This site on an mRNA interferase from Lachnospiraceae posed a mixed chemical problem. A binder had to cover a hydrophobic isoleucine and phenylalanine on one helix while also accommodating the amides and charges around them, which are costly to pull out of water without a partner.

Target sequence: MLVVQRGDIYLADLGEGVGSEQRGERPVLIVQNNKGNIFSPTVTVLPITTKIHKSEGMPTHVIIDDLKVLTEKSAIMAEQITTIDKTKLIRKLGILDKQFMSKVVNPKLLIQLGFYVEDKKEWRKHY

Starting minibinder, 85 residues: SKKNLRVAKKLVPVAENLEQFLSDEDDQEMYSAIAALFQGEMTAEDALKKMADLIERGRPNMSKKALKKILRLFKKAIEESKKPN

The two are predicted to dock like this:
Amino acid sequence: MLVVQRGDIYLADLGEGVGSEQRGERPVLIVQNNKGNIFSPTVTVLPITTKIHKSEGMPTHVIIDDLKVLTEKSAIMAEQITTIDKTKLIRKLGILDKQFMSKVVNPKLLIQLGFYVEDKKEWRKHY
Amino acid sequence: SKKNLRVAKKLVPVAENLEQFLSDEDDQEMYSAIAALFQGEMTAEDALKKMADLIERGRPNMSKKALKKILRLFKKAIEESKKPN
């Protein structure tokens, strides 16, 4: 069974999707806890898009402009959180560091899940 | 094996308490070892040796309280490894 870690970026096949769901082959960010990453046949992910013009004003988007793992500036979409079978993961593209995960990604996950995040006006200006 | 699964499950709490004291690279090494144990790609003995090494790598960053808790959890994984398969 494939072993992944929180913060990994993989190319994944999201399949057909339904309605406004993200679909097709695209990069995804692993956000599942590490116990699940070891023992579960499924993985919880955030899809990544290059259509960053749609990210303006989106409090649940994280802009990535580190081209070590992606070919172009992209957005992680926390509102598109989904769980897929690990067999849908095609290949590892890279990994985000723990500080970026804790300080940037985790707050957007909390916002998407309805938790209050005492955030500053700054994230509204960047999205 | 069933022993590998039981030891891997006991090592997860060790890792969850240890990770804040390790580099990103050491974290990856830590979780990869637990996964290798679970999948039968590493023996329980080798996984425990790897975990002991990682505890030592993190020790300079720990309070006495954190170290005591981590060692208590690690002892449980060691005890599990001594049980029959």

All structures and binding effects here were computed rather than measured, and experiments might show otherwise.

At the start, the binder's first helix laid Leu5, Ala8, Lys9 and Val12 against target Phe39. Its second helix covered target Ile38, reached Val3, Gln5 and Asn34, and offered two aspartates to target Lys98.

## Mutant 1: positions 16 and 34

Carrying Glu16→Pro and Ile34→Gln, the modelled complex appeared far less stable than the starting one. Binder Glu16 had grazed target Lys35 and binder Ile34 had rested on target Ile38, but the mutant could not be placed reliably. Either a proline within a helix or an amide at a hydrophobic contact could have been responsible.

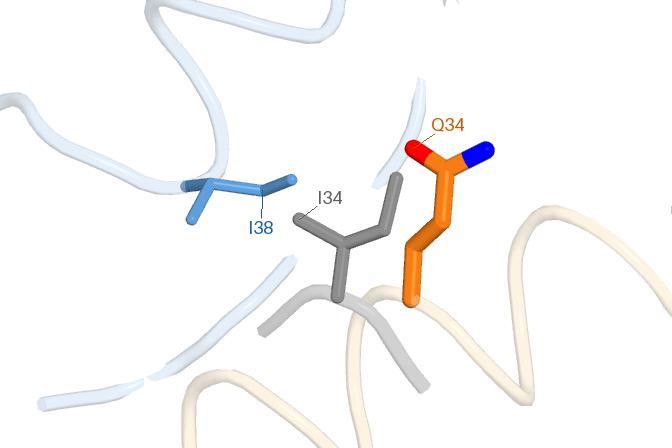
Ile34→Gln beside target Ile38, with the old side chain gray, the new one orange and the target residue blue. Dashes in these pictures mark polar contacts in a single prediction; some don't hold up in repeat predictions, and the text doesn't count them.

## Mutant 2: position 38

With Phe38→Asp, the binder's hold was predicted to loosen. The ring had touched both Ile38 and Phe39 of the target, whereas the aspartate reached only Phe39. A short, charged side chain probably covered this patch less well.

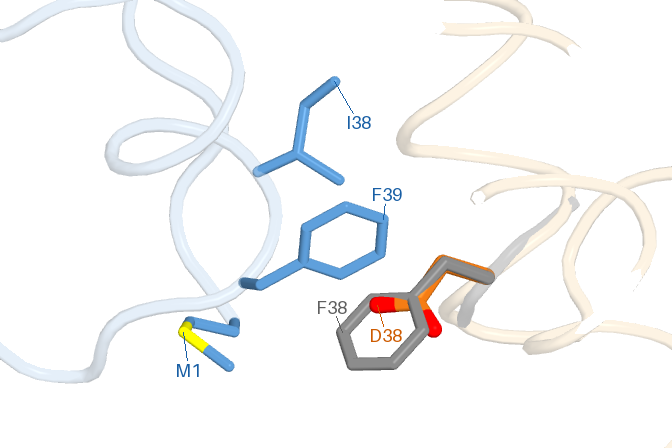
Phe38→Asp with target Met1, Ile38 and Phe39.

## Mutant 3: positions 24, 31 and 38

The predicted affinity conferred by Asp24→Ala, Tyr31→Trp and Phe38→Asp exceeded that of the start. Where binder Tyr31 had leaned on target Asn34, the larger indole spanned Gln5, Asn34 and Ile38. Binder Asp38 now touched both target Ile38 and Phe39.

There were losses too. Binder Ala24 gave up the salt bridge to target Lys98, Asp27 kept its own bridge but no longer lay against that lysine, and binder Gln39 lost its hydrogen bond to the backbone of target Met1. The tryptophan seemed the likeliest source of the gain, though it was not tested alone. All three swaps were carried forward.

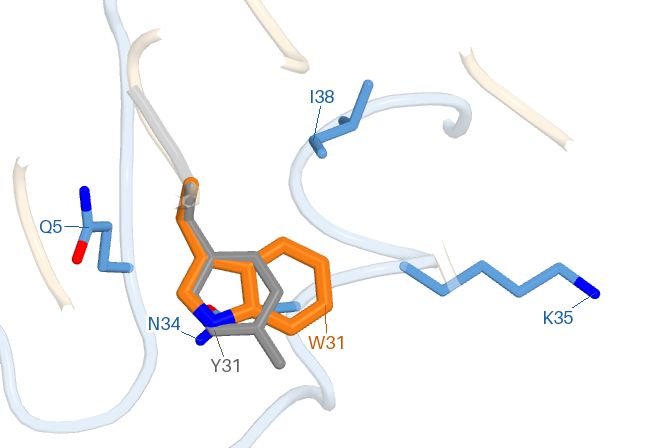
Tyr31→Trp with target Gln5, Asn34, Lys35 and Ile38.

## Mutant 4: position 9

With Lys9→Gly, the computed complex looked less stable than the best design so far. Binder position 9 lost its contact with target Phe39, as did Leu5 and Ala8, and new contacts elsewhere did not compensate. Glycine removed the lysine's long hydrocarbon stem and may also have weakened the helix.

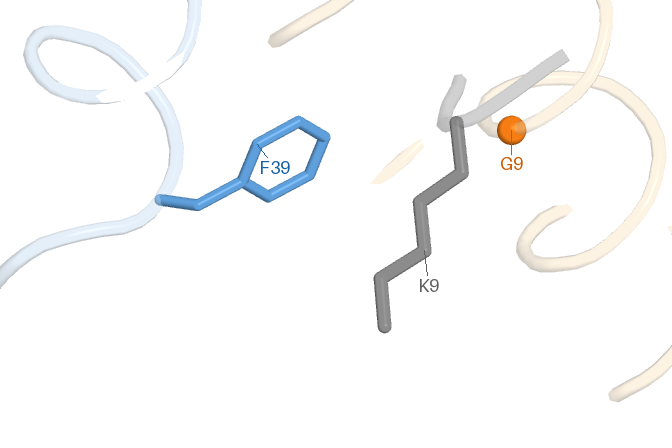
Lys9→Gly beside target Phe39.

## Mutant 5: positions 13, 27 and 31

Once Pro13→Ala, Asp27→Glu and Trp31→Tyr were present, the binder's grip was expected to slacken. Position 13 made no lasting target contact either way, and binder Glu27 kept the salt bridge to target Lys98 while reaching Gln5. Binder Tyr31, however, fell short of target Gln5, and Asp38 slipped off target Ile38. The smaller ring was a plausible cause.

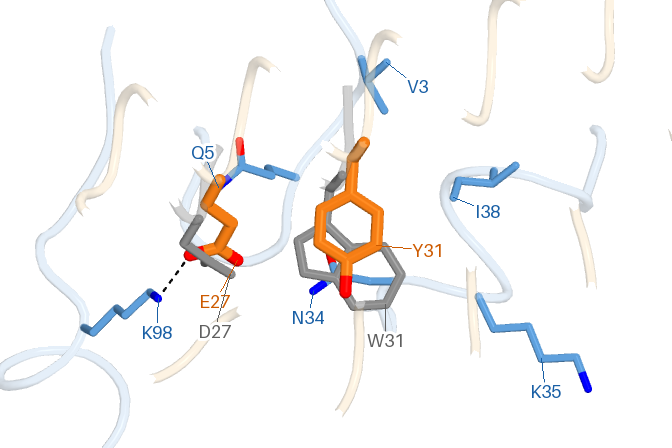
Trp31→Tyr and Asp27→Glu with target Val3, Gln5, Asn34, Lys35, Ile38 and Lys98.

## Mutant 6: positions 8, 28 and 35

The computed affinity with Ala8→Leu, Gln28→Ile and Ala35→Ile trailed far behind that of the best design so far. No convincing binding arrangement emerged. The binder's two alanines had sat against target Phe39 and Val3, where larger groups may not have fitted. Binder Gln28 had lain along target Gln5 and Ile95, a partly polar surface perhaps ill suited to isoleucine.

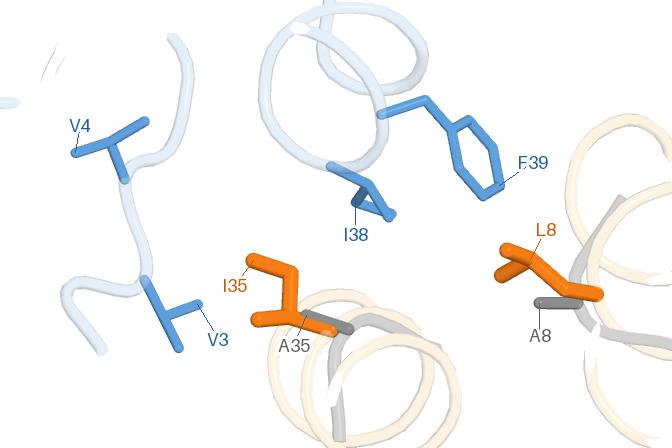
Ala35→Ile and Ala8→Leu, superimposed on the earlier complex, with target Val3, Val4, Ile38 and Phe39.

## Mutant 7: positions 19, 31 and 38

Bearing Glu19→Asp, Trp31→Tyr and Asp38→Trp, the complex was predicted to be less stable than the best design so far. Binder Asp19 made a backbone hydrogen bond with target Lys98, but Tyr31 again missed target Gln5, and Trp38 kept target Phe39 while losing Ile38. Binder Leu5, Ala8 and Lys9 all left Phe39, suggesting that the new indole competed with the first helix for that ring.

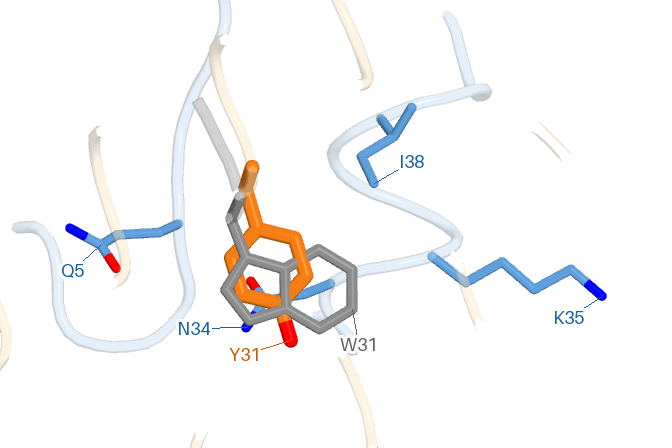
Trp31→Tyr with target Gln5, Asn34, Lys35 and Ile38.

## Mutant 8: positions 19, 27 and 34

Given Glu19→Lys, Asp27→Arg and Ile34→Met, the modelled hold loosened sharply. The binder's position became uncertain, leaving only the old contacts as a guide. Its Glu19 had brushed target Lys98 and its Asp27 had formed a salt bridge there, so two positive replacements probably repelled that lysine. Methionine may also have fitted target Ile38 less well.

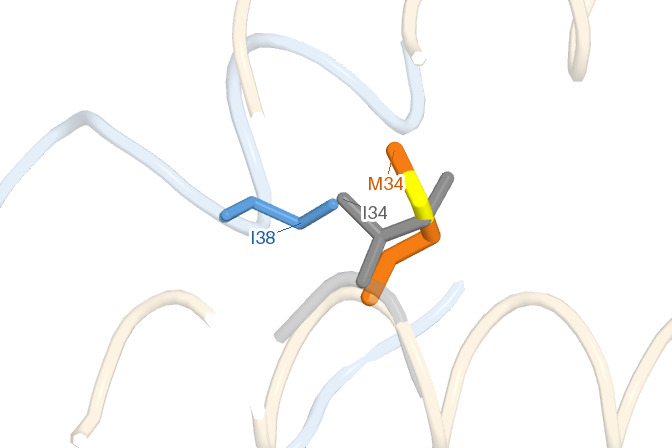
Ile34→Met, overlaid on the earlier complex, beside target Ile38.

## Mutant 9: position 16

The affinity predicted for Glu16→Asp fell far below that of the best design so far. The swap kept the charge and removed just one methylene, yet no dependable complex was found. Binder Glu16 had only grazed target Lys35, so the contacts did not explain the size of the loss. Aspartate's poorer helix-forming tendency may have contributed.

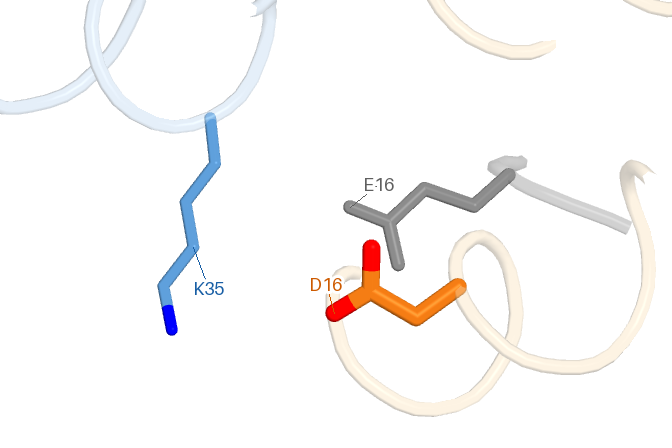
Glu16→Asp beside target Lys35.

## Mutant 10: position 9

Carrying Lys9→Ile, the modelled complex appeared less stable than the best design so far. Isoleucine still met target Phe39, although binder Gln28 lost touch with target Ile95. Hydrophobicity alone was apparently insufficient, and lysine's flexible stem may have suited the ring better than a branched group.

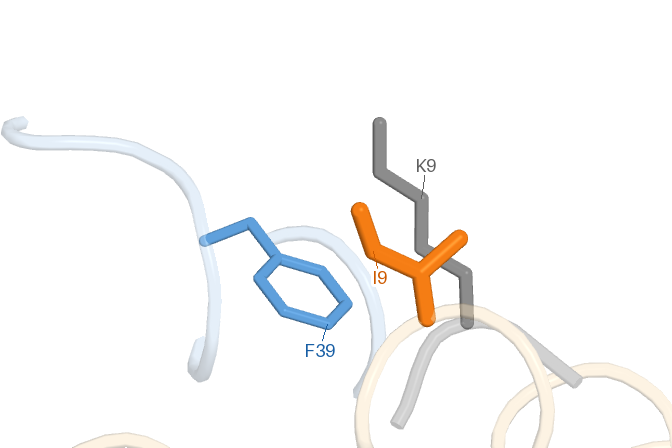
Lys9→Ile beside target Phe39.

## Mutant 11: positions 27 and 35

With Asp27→Gln and Ala35→Ile in place, the binder's hold was predicted to weaken greatly. It found no well-defined seat on the target. A neutral amide could not reproduce the salt bridge to target Lys98, and isoleucine may have crowded target Val3, where alanine had fitted. The two effects could not be separated.

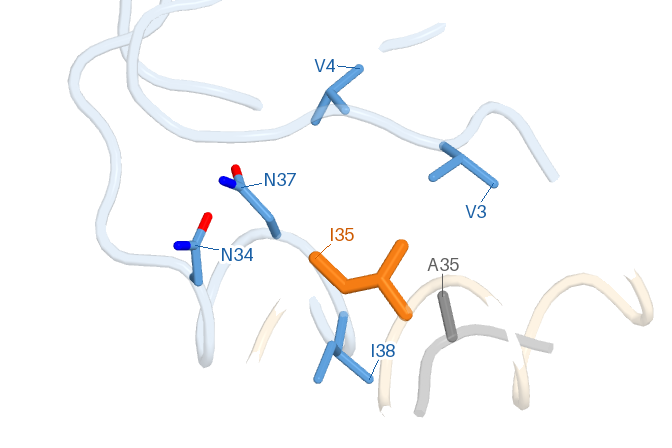
Ala35→Ile with target Val3, Val4, Asn34, Asn37 and Ile38.

## Mutant 12: positions 9 and 28

The expected affinity with Lys9→Leu and Gln28→Glu lagged far behind that of the best design so far. The binding geometry was unresolved. Both swaps altered existing contacts, binder Lys9 with target Phe39 and binder Gln28 with target Gln5 and Ile95. The new carboxylate may also have been unwelcome near target Asp8.

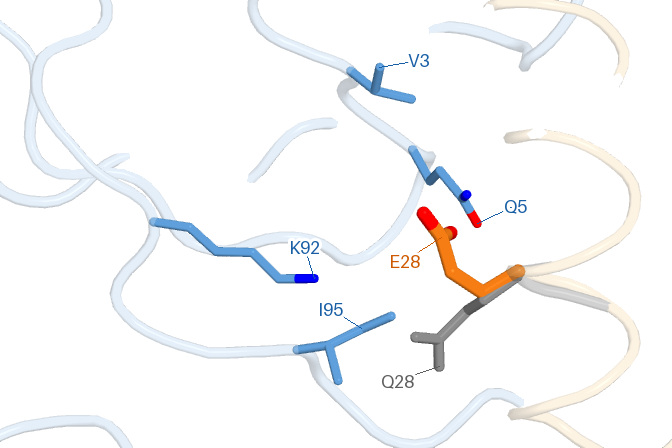
Gln28→Glu, superimposed on the earlier complex, with target Val3, Gln5, Lys92 and Ile95.

## Mutant 13: positions 32, 34 and 38

With Ser32→Lys, Ile34→Gln and Asp38→Arg, the computed complex looked far less stable than the best design so far. No trustworthy interface remained to inspect. Binder Ser32 had hydrogen-bonded to target Gln5, while Ile34 and Asp38 had covered target Ile38. Three long polar side chains probably disrupted that close fit.

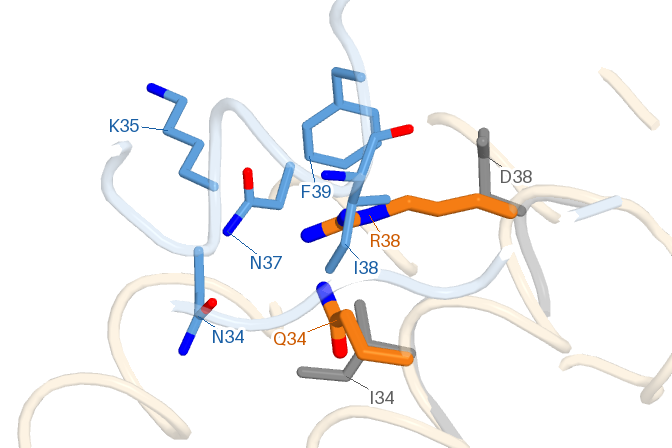
Asp38→Arg and Ile34→Gln, overlaid on the earlier complex, with target Asn34, Lys35, Asn37, Ile38 and Phe39.

## Mutant 14: positions 8 and 19

Once Ala8→Leu and Glu19→Val were present, the predicted grip loosened severely. The binder could not be positioned with any certainty. As in mutant 6, leucine may have been too large against target Phe39, but valine also removed a negative charge near target Lys98.

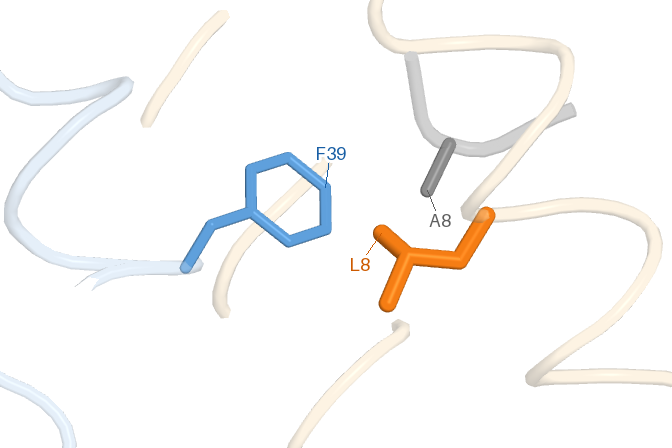
Ala8→Leu beside target Phe39.

## Mutant 15: positions 12 and 24

The predicted affinity conferred by Val12→Ala and Ala24→Asp exceeded that of the best design so far. Binder Ala12 kept its contact with target Lys35 but let go of Phe39. Where Ala24 had made no lasting contact, the restored aspartate lay against target Lys98 and hydrogen-bonded to its backbone. That renewed contact was an attractive explanation, though neither swap was isolated. Both were carried forward.

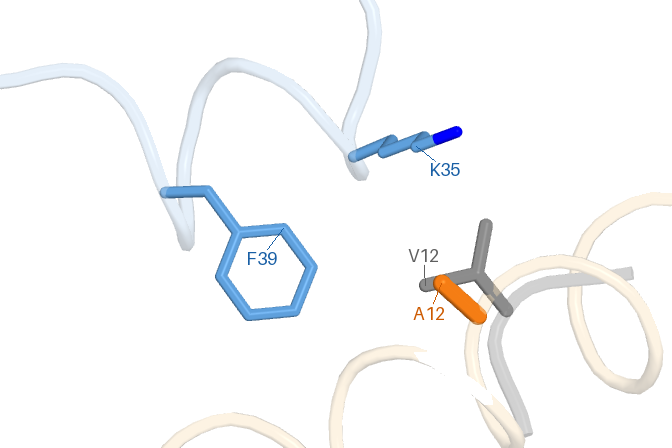
Val12→Ala with target Lys35 and Phe39.

## Mutant 16: positions 28, 31 and 76

Carrying Gln28→Glu, Trp31→Tyr and Lys76→Ala, the modelled complex appeared far less stable than the best design so far. The binder sat differently. Its Glu28 abandoned target Gln5 and Ile95 to hydrogen-bond with Asn34, and its Tyr31 touched target Phe39 as well as Asn34, Lys35 and Ile38, which the tryptophan had covered. Binder position 76 stayed off the interface. The new contacts apparently did not repay the loss of the old arrangement.

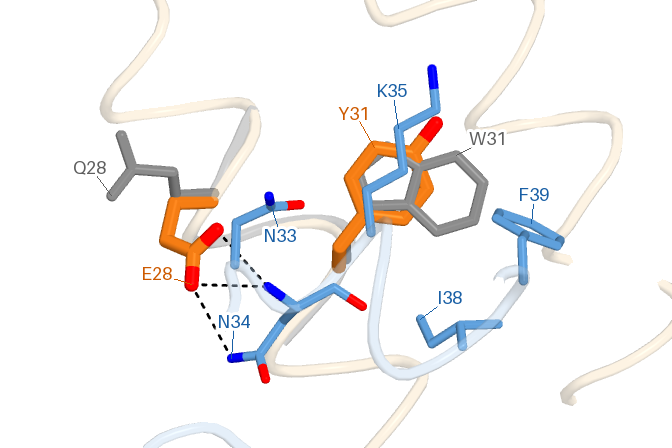
Trp31→Tyr and Gln28→Glu, with the old binder superimposed on the new arrangement, near target Asn33, Asn34, Lys35, Ile38 and Phe39.

## Mutant 17: position 28

With Gln28→Arg, the binder's hold was predicted to tighten greatly. Arginine preserved the contacts with target Gln5 and Ile95, including the backbone hydrogen bond with Gln5. It added a hydrogen bond to the backbone of target Arg6 and a salt bridge to target Asp8, which presumably outweighed the nearby positive charge of target Lys92. This reading also fitted the poor showing of both Glu28 mutants. The swap was kept.

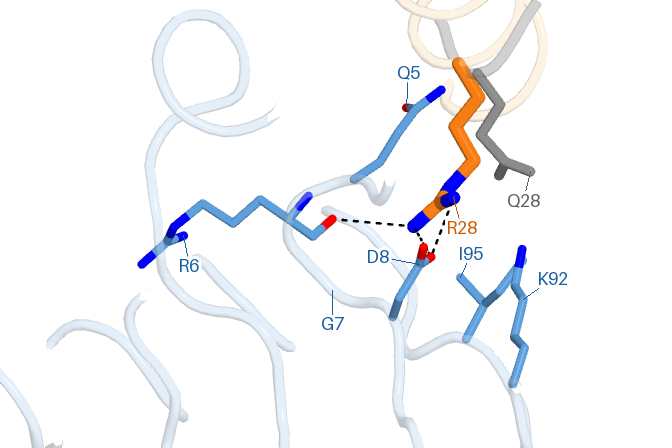
Gln28→Arg with target Gln5, Arg6, Gly7, Asp8, Lys92 and Ile95.

## What the target wanted

Mutant 17 was the best design overall, with a confidently modelled interface and far better predicted binding than the start. Its net changes were Val12→Ala, Gln28→Arg, Tyr31→Trp and Phe38→Asp.

Final sequence: SKKNLRVAKKLAPVAENLEQFLSDEDDREMWSAIAALDQGEMTAEDALKKMADLIERGRPNMSKKALKKILRLFKKAIEESKKPN

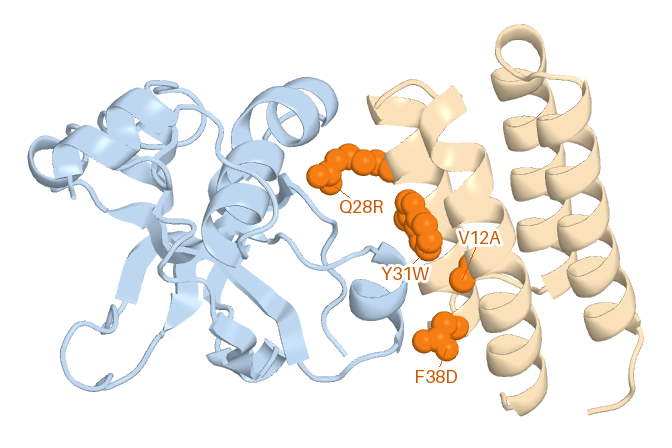
The whole final complex, with the target pale blue, the binder pale orange and side chains that differ from the start as orange spheres.

The predictions most clearly favored arginine at binder position 28, long enough to lie along target Gln5 and Ile95 and still reach Asp8. They also leaned toward tryptophan at 31, across target Asn34, Lys35 and Ile38, and aspartates at 24 and 27 beside target Lys98, although that evidence came from combined swaps.

Around target Phe39, Ile38 and Val3, they favored a close fit from binder Leu5, the stem of Lys9, Ile34, and small alanines at 8 and 35. Binder Ala12 and Glu16 met target Lys35. Binder Asp38 survived, but in the only isolated comparison phenylalanine was preferred there.

The predictions disfavored glycine or isoleucine at binder position 9 and aspartate at 16. More tentatively, they argued against bulk at 8 and 35, an amide at 34, an acid at 28, and positive charges facing target Lys98.